# Designing an antibody Fv against the XerC core-binding domain

The target is the core-binding domain of the tyrosine recombinase XerC from Mycobacterium bovis.

Target sequence: MQAILDEFDEYLALQCGRSVHTRRAYLGDLRSLFAFLADRGSSLDALTLSVLRSWLAATAGAGAARTTLARRTSAVKAFTAWAV

Starting Fv, with its heavy (H:) and light (L:) chains each numbered sequentially: VH: QVQLVQSGGEVKKPGASVKVSCKASGYRFRFRYISWVRQAPGQGLEWMGWIFPNSGRTNYEQKFQGRVTMTTDTSTGTAYMELRSLTSDDTAVYYCARIMVGPFVIRAASAMDVWGQGTTVTVSS VL: DIQLTQSPDSLAVSLGERATINCKSSQSLYDDDYDEDLLAWYQQKPGQPPKLLIYWASNRASGVPDRFSGSGSGTDFTLTISSLQAEDVAVYYCQQSHGGTYTFGGGTKVDIK

Here is the predicted structure of the unmutated complex.
Amino acid sequence: MQAILDEFDEYLALQCGRSVHTRRAYLGDLRSLFAFLADRGSSLDALTLSVLRSWLAATAGAGAARTTLARRTSAVKAFTAWAV
Amino acid sequence: QVQLVQSGGEVKKPGASVKVSCKASGYRFRFRYISWVRQAPGQGLEWMGWIFPNSGRTNYEQKFQGRVTMTTDTSTGTAYMELRSLTSDDTAVYYCARIMVGPFVIRAASAMDVWGQGTTVTVSS
Amino acid sequence: DIQLTQSPDSLAVSLGERATINCKSSQSLYDDDYDEDLLAWYQQKPGQPPKLLIYWASNRASGVPDRFSGSGSGTDFTLTISSLQAEDVAVYYCQQSHGGTYTFGGGTKVDIK
């Protein structure tokens, strides 16, 4: 998990030119998603649209702003596009 | 360019095992399922199972449960399929194929977009 | 287990005419999570691996000519070649992936004439 996030961070910095602030935010979002999957006894191979929606709903239920939800969606989109 | 390159053909005796390799290049191997499909001479396509390289998690077709083992080596980007206790009914071309994914989704639920060239396994006494 | 029945087993069609291949599933292939029918079509020529033509019932794979189209939903699916070309002589397979397991249809051989 951590090694993959380090590789993704390097990709964001070197190939996408993302700022330190954006990269830190995206990595935080992905750690939250991975923890959410782990709490359900799951891993990345169980990532589906319904899991994503549930994670975002839990994020909203904890009081997160709409901009945080949008950023989390963008982080997962960027990660899955890079990974696959 | 995305490629799956398989090991060469093999001739085996009944009761032996065969292990076919499938070397991936041109994409991130770790997060793409590899499926194995075989085709006996003059017959249709038969799905054998898939493996997710990141976790090593597999799903085998019931017919092959107990006889097949699928593994990966993520450091070389190579998938392996081992079939044990061979009979003449196992004579076939064996293919590896990559399962395509959509945005946001990694679950195995789509078609096979890239195929290896096939490995002929002949089982004869 | 989901069974796929293709029809016909073989088909002869004049060059430039329409070829139609059917695939019937024993169960619905609709997947709520994808909001798609998990049915694909492949072309296989002698001595070659299968080539993906259509995924999720109706989506044409990259590089596939637009004379190939997929249609249908639920349990009944169709592959159409609108104007058969000489290079389209092949065996065509449907394939389902509902529930994370994979099943192929029996194949349909398409010939000219």

All structures and binding effects here are a prediction model's presumably reasonable guesses, not measurements.

## 1. H:F31V and H:R57W

What happens with a smaller side chain in CDR-H1 and an aromatic one in CDR-H2?

Predicted binding is far weaker. In the starting design, H:Phe31 packs against the target's Ile4, Leu44 and Ala83, and H:Arg57 forms a salt bridge with its Asp45. The variant has no reliable placement on the target. Lost nonpolar bulk or lost charge could be responsible.

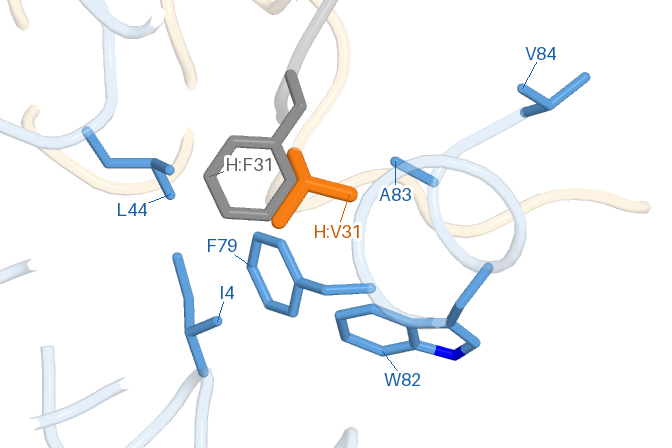
H:F31V near the target's Ile4, Leu44 and Ala83, with the old side chain gray, the new one orange and target residues blue. Only one of the repeated predictions is pictured each time, with dashes for its possible hydrogen bonds; the discussion ignores those that don't recur across predictions.

## 2. H:R107E

Does reversing a charge in CDR-H3 matter?

The prediction is essentially unchanged, so the starting design remains the current lead. Glutamate rests against the target's Thr48 as arginine does, suggesting that this contact depends little on charge. Elsewhere, L:Asp33 trades packing on Thr48 for a salt bridge with the target's Arg53.

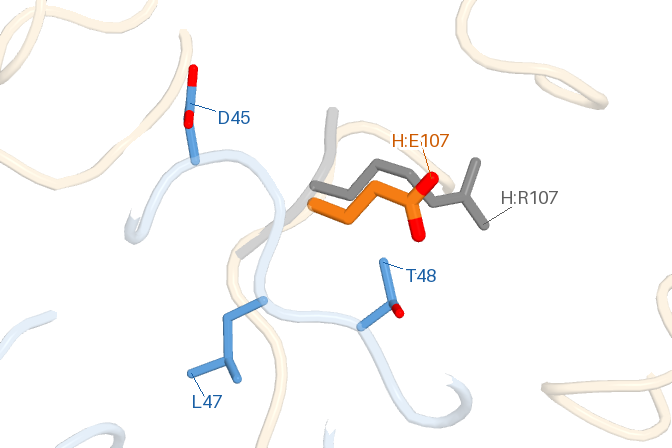
H:R107E with the target's Asp45, Leu47 and Thr48.

## 3. H:Y33G and H:V101K

How does the design fare with glycine in CDR-H1 and lysine in CDR-H3?

It comes out far behind in the prediction. In the current lead, H:Tyr33 hydrogen-bonds to the backbone of the target's Asp45, and H:Val101 lies against its Val84. Glycine removes the bonding side chain, while lysine brings charge to a nonpolar contact. Either might explain why no convincing complex emerges.

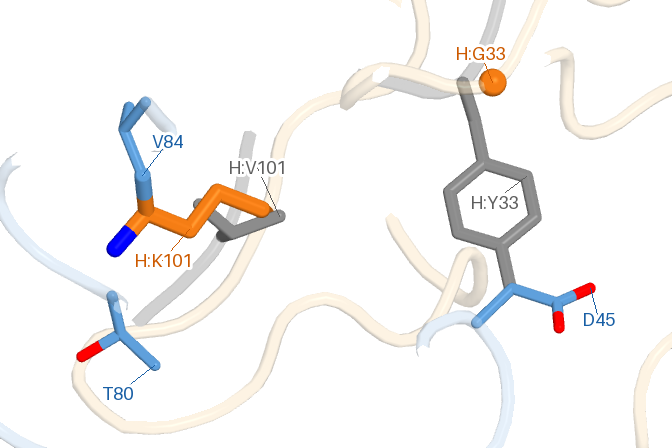
H:Y33G and H:V101K with the target's Asp45, Thr80 and Val84.

## 4. H:F31L and H:P103I

What do leucine in CDR-H1 and isoleucine in CDR-H3 bring?

The modelled interface improves, and this variant becomes the current lead. H:Leu31 keeps phenylalanine's contacts with the target's Ile4 and Ala83, leaves Leu44, and reaches Phe79 and Trp82. H:Ile103 packs on the target's Lys77 and Ala81, where proline has no consistent contact.

H:Arg30 also gains a salt bridge to the target's Glu7, and H:Arg32 a hydrogen bond to its Ala83 backbone. Better nonpolar coverage of the helices plausibly helps, though neither swap can take sole credit.

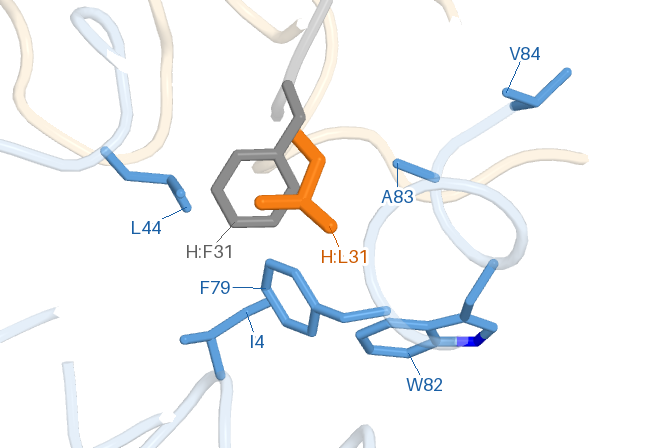
H:F31L among the target's Ile4, Leu44, Phe79, Trp82 and Ala83.

## 5. H:R30Q and L:D33R

What follows from neutralizing a charge in CDR-H1 and reversing one in CDR-L1?

The modelled interface deteriorates sharply. Glutamine cannot reproduce H:Arg30's salt bridge with the target's Glu7. L:Asp33 packs on the target's Thr48 and hydrogen-bonds to its Ser50 backbone, an acceptor role for which arginine is poorly suited. The variant finds no dependable binding position, and either swap may be the cause.

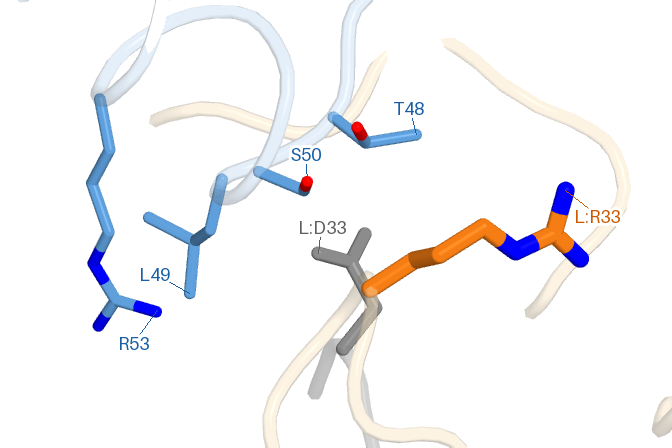
L:D33R beside the target's Thr48, Leu49, Ser50 and Arg53.

## 6. L:Y34N

What is the effect of replacing a CDR-L1 tyrosine with asparagine?

Predicted binding is weaker. Neither side chain touches the target consistently, so direct contacts do not explain this. Packing is lost elsewhere: H:Arg57 on the target's Asp45, H:Val101 on Ala83 and H:Ile103 on Lys77. The tyrosine may help hold the binding loops in place.

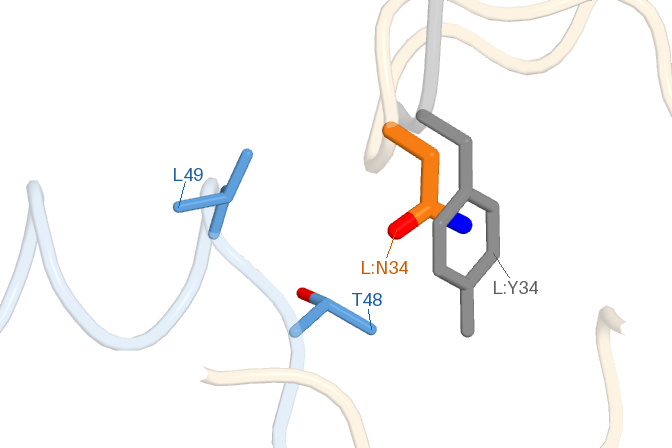
L:Y34N with the target's Thr48 and Leu49.

## 7. H:F104V

How does valine compare with phenylalanine in the middle of CDR-H3?

Valine comes out behind in the prediction. H:Phe104 spans the target's Leu49, Leu52, Thr73, Val76 and Lys77. Valine keeps the backbone hydrogen bond to the target's Thr80 but no longer reaches Leu49 or Thr73, and H:Leu31 loses contact with Trp82. This largely nonpolar site between helices appears to need a large side chain.

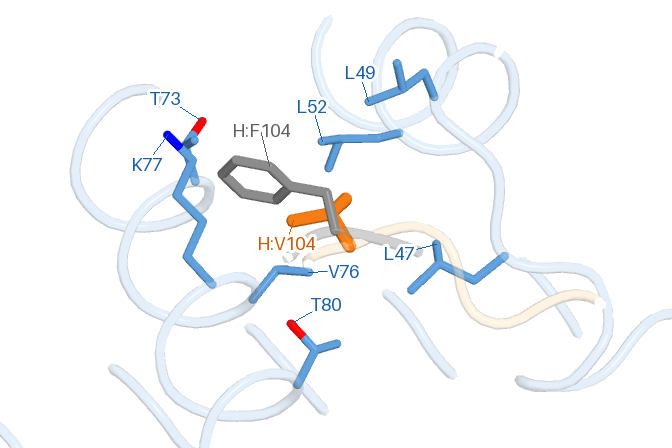
H:F104V among the target's Leu49, Leu52, Thr73, Val76, Lys77 and Thr80.

## 8. H:R57T and H:V101P

What happens with threonine in CDR-H2 and proline in CDR-H3?

Predicted binding becomes much weaker, and the model cannot place the Fv with any certainty. Threonine cannot form H:Arg57's salt bridge with the target's Asp45. Proline may distort the loop where H:Val101 meets the target's Ala83 and Val84. Their effects cannot be separated.

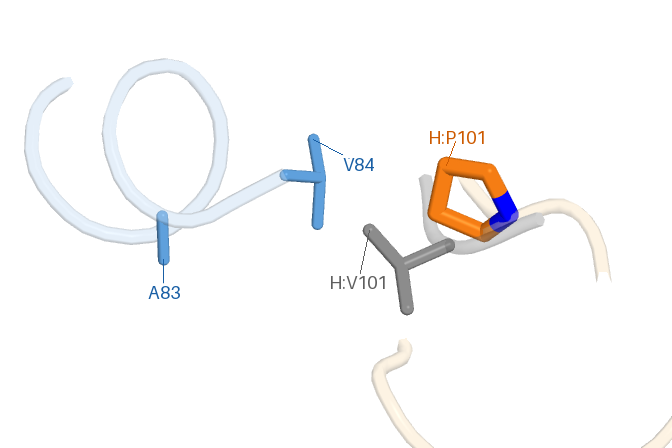
H:V101P near the target's Ala83 and Val84.

## 9. H:I103D

How does an acidic residue fare in place of the CDR-H3 isoleucine?

The modelled interface deteriorates. Isoleucine packs against the target's Lys77 and Ala81, whereas aspartate makes no lasting contact, even with the oppositely charged lysine. H:Arg32 and H:Val101 also lose their hold on the target's Ala83. The position seems better served by packing along lysine's hydrocarbon stem than by offering a negative charge.

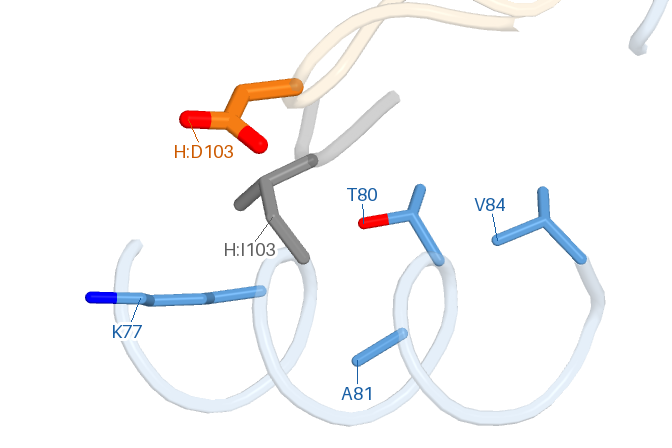
H:I103D with the target's Lys77, Thr80 and Ala81.

## 10. H:S55A and H:R107I

What comes of making a residue nonpolar in both CDR-H2 and CDR-H3?

The variant falls far behind in the prediction, with no trustworthy bound arrangement. In the current lead, H:Ser55 only grazes the target's Ser43 and Asp45, while H:Arg107 packs on Thr48 and shares a backbone hydrogen bond with Leu47. Since glutamate is tolerated at H:107, lost positive charge is an unlikely explanation. Isoleucine's branching or the missing serine hydroxyl might matter.

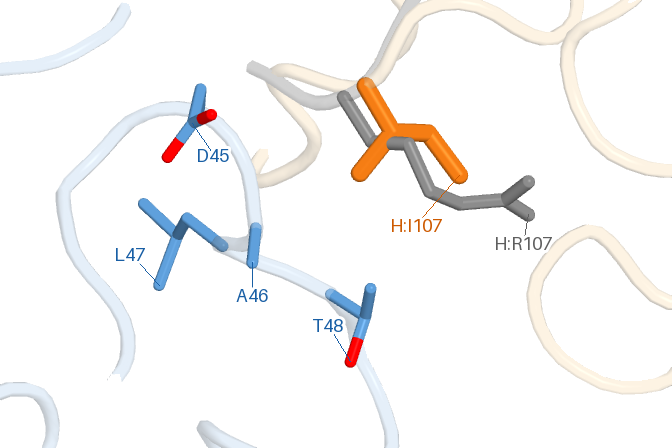
H:R107I beside the target's Asp45, Ala46, Leu47 and Thr48.

## 11. H:N54L and L:E36K

What do leucine in CDR-H2 and a charge reversal in CDR-L1 do together?

Predicted binding is stronger, and both swaps enter the current lead. H:Asn54 merely brushes the target's Ile4 and Leu44, whereas leucine packs against Leu44, a natural nonpolar match. Neither glutamate nor lysine at L:36 contacts the target consistently. The new packing is the more visible explanation, but the charge change may contribute.

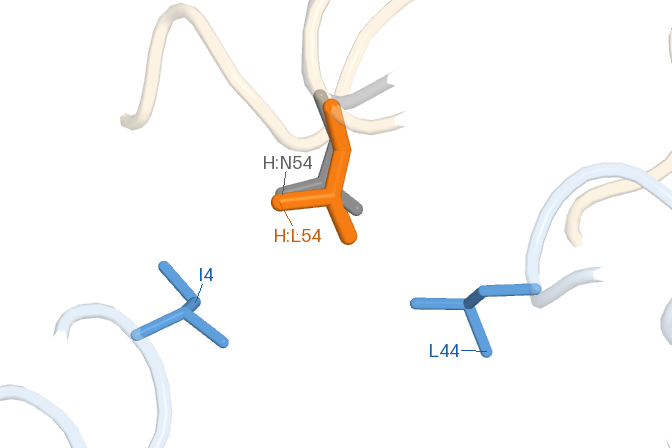
H:N54L near the target's Ile4 and Leu44.

## 12. H:G102F

What happens when a CDR-H3 glycine becomes phenylalanine?

This variant comes out ahead in the prediction and takes over as the current lead. Both residues only skim the target's Thr80 and Val84, so contacts do not account for the gain. Replacing flexible glycine may steady the loop.

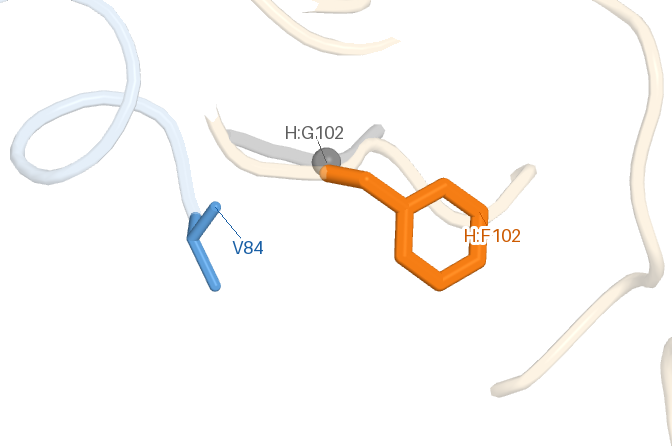
H:G102F near the target's Val84.

## 13. H:R57F and H:I103M

How do phenylalanine in CDR-H2 and methionine in CDR-H3 compare with the current lead?

The modelled interface deteriorates greatly. H:Met103 preserves isoleucine's contacts with the target's Lys77 and Ala81. H:Phe57 lies against the target's Asp45 but cannot form arginine's salt bridge. That lost pairing is the likelier cause, although methionine's flexibility could also carry a cost.

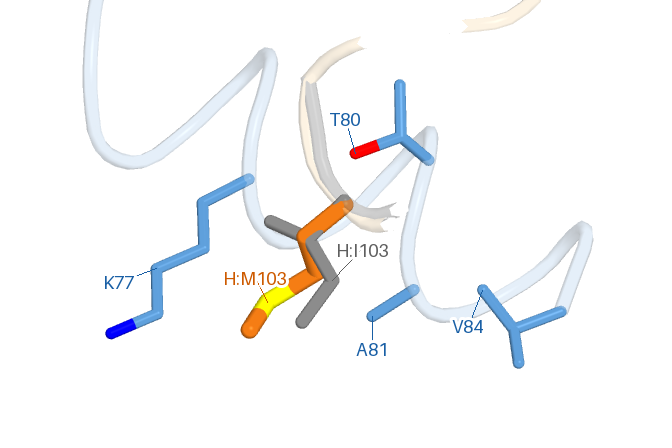
H:I103M with the target's Lys77, Thr80 and Ala81.

## 14. H:V101Q

What does glutamine do in place of valine in CDR-H3?

The modelled interface improves, making this the current lead. Valine packs on the target's Val84, while glutamine touches Ala83 and Val84 only lightly. Hydrogen bonds from H:Arg32 to the target's Ala83 backbone and from H:Arg107 to its Leu47 backbone also disappear. The contacts leave the gain unexplained, but close packing at H:101 seems dispensable.

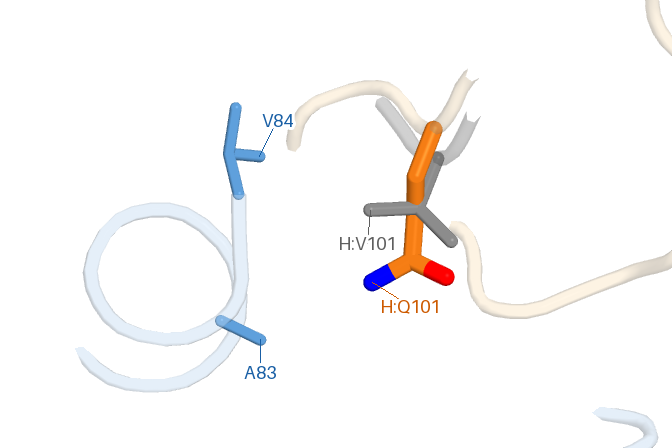
H:V101Q beside the target's Ala83 and Val84.

## 15. H:R107S and L:N59T

What changes with serine in CDR-H3 and threonine in CDR-L2?

Predicted binding stays about level, and the current lead is kept. H:Ser107 gives up arginine's packing on the target's Thr48 and only just reaches Asp45. Neither residue at L:59 engages the target steadily. Arginine again appears unnecessary at H:107.

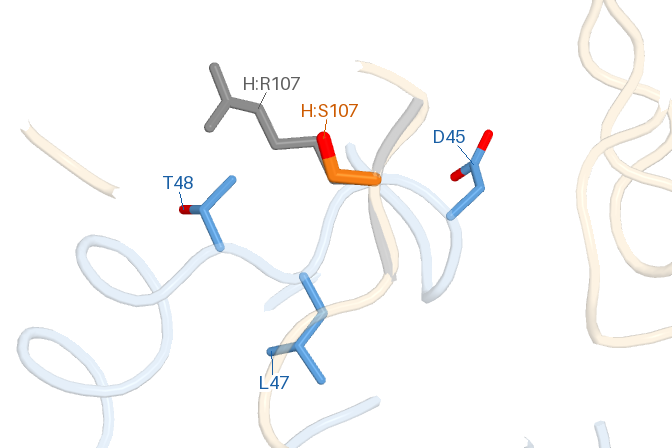
H:R107S with the target's Asp45, Leu47 and Thr48.

## The final design and what the target wants

The best design is variant 14, carrying H:F31L, H:N54L, H:V101Q, H:G102F, H:P103I and L:E36K. It comes out far ahead of the start in the prediction, with a confidently modelled interface.

Final sequence: VH: QVQLVQSGGEVKKPGASVKVSCKASGYRFRLRYISWVRQAPGQGLEWMGWIFPLSGRTNYEQKFQGRVTMTTDTSTGTAYMELRSLTSDDTAVYYCARIMQFIFVIRAASAMDVWGQGTTVTVSS VL: DIQLTQSPDSLAVSLGERATINCKSSQSLYDDDYDKDLLAWYQQKPGQPPKLLIYWASNRASGVPDRFSGSGSGTDFTLTISSLQAEDVAVYYCQQSHGGTYTFGGGTKVDIK

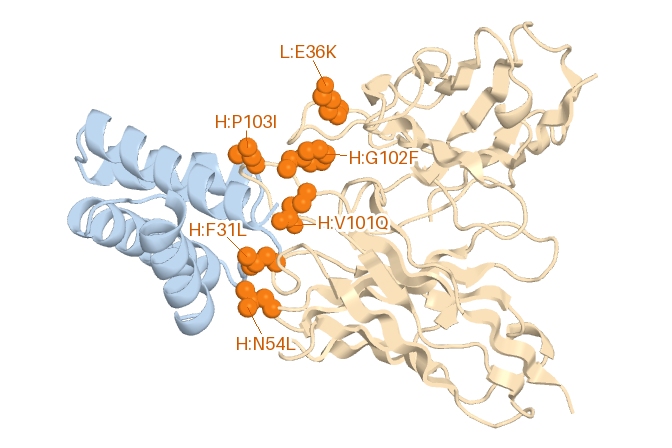
The whole final complex, with the target pale blue, the binder pale orange and side chains that differ from the start as orange spheres.

The predictions favor nonpolar side chains against the target's helices: a large ring at H:104 for Leu52, Thr73 and Lys77, isoleucine at H:103 for Lys77 and Ala81, and leucine at H:31 for Ile4, Phe79, Trp82 and Ala83. H:Val105 and H:Ile106 extend this packing to the target's Leu49, Leu44 and Leu47.

Polar partners complete the modelled interface. H:Arg57 pairs with the target's Asp45, supported by hydrogen bonds from H:Tyr33 and H:Ser55. H:Arg30 pairs with the target's Glu7, and L:Asp33 accepts hydrogen bonds from its Leu49 and Ser50 backbone. Every variant that alters one of these binder residues fares far worse, though always alongside another swap.

The predictions also favor H:Gln101, H:Phe102 and L:Tyr34 despite their scant direct contact, and H:Leu54 together with L:Lys36, while H:107 tolerates glutamate or serine. They argue against shrinking H:104, making H:103 acidic or removing the positive charge facing the target's Asp45.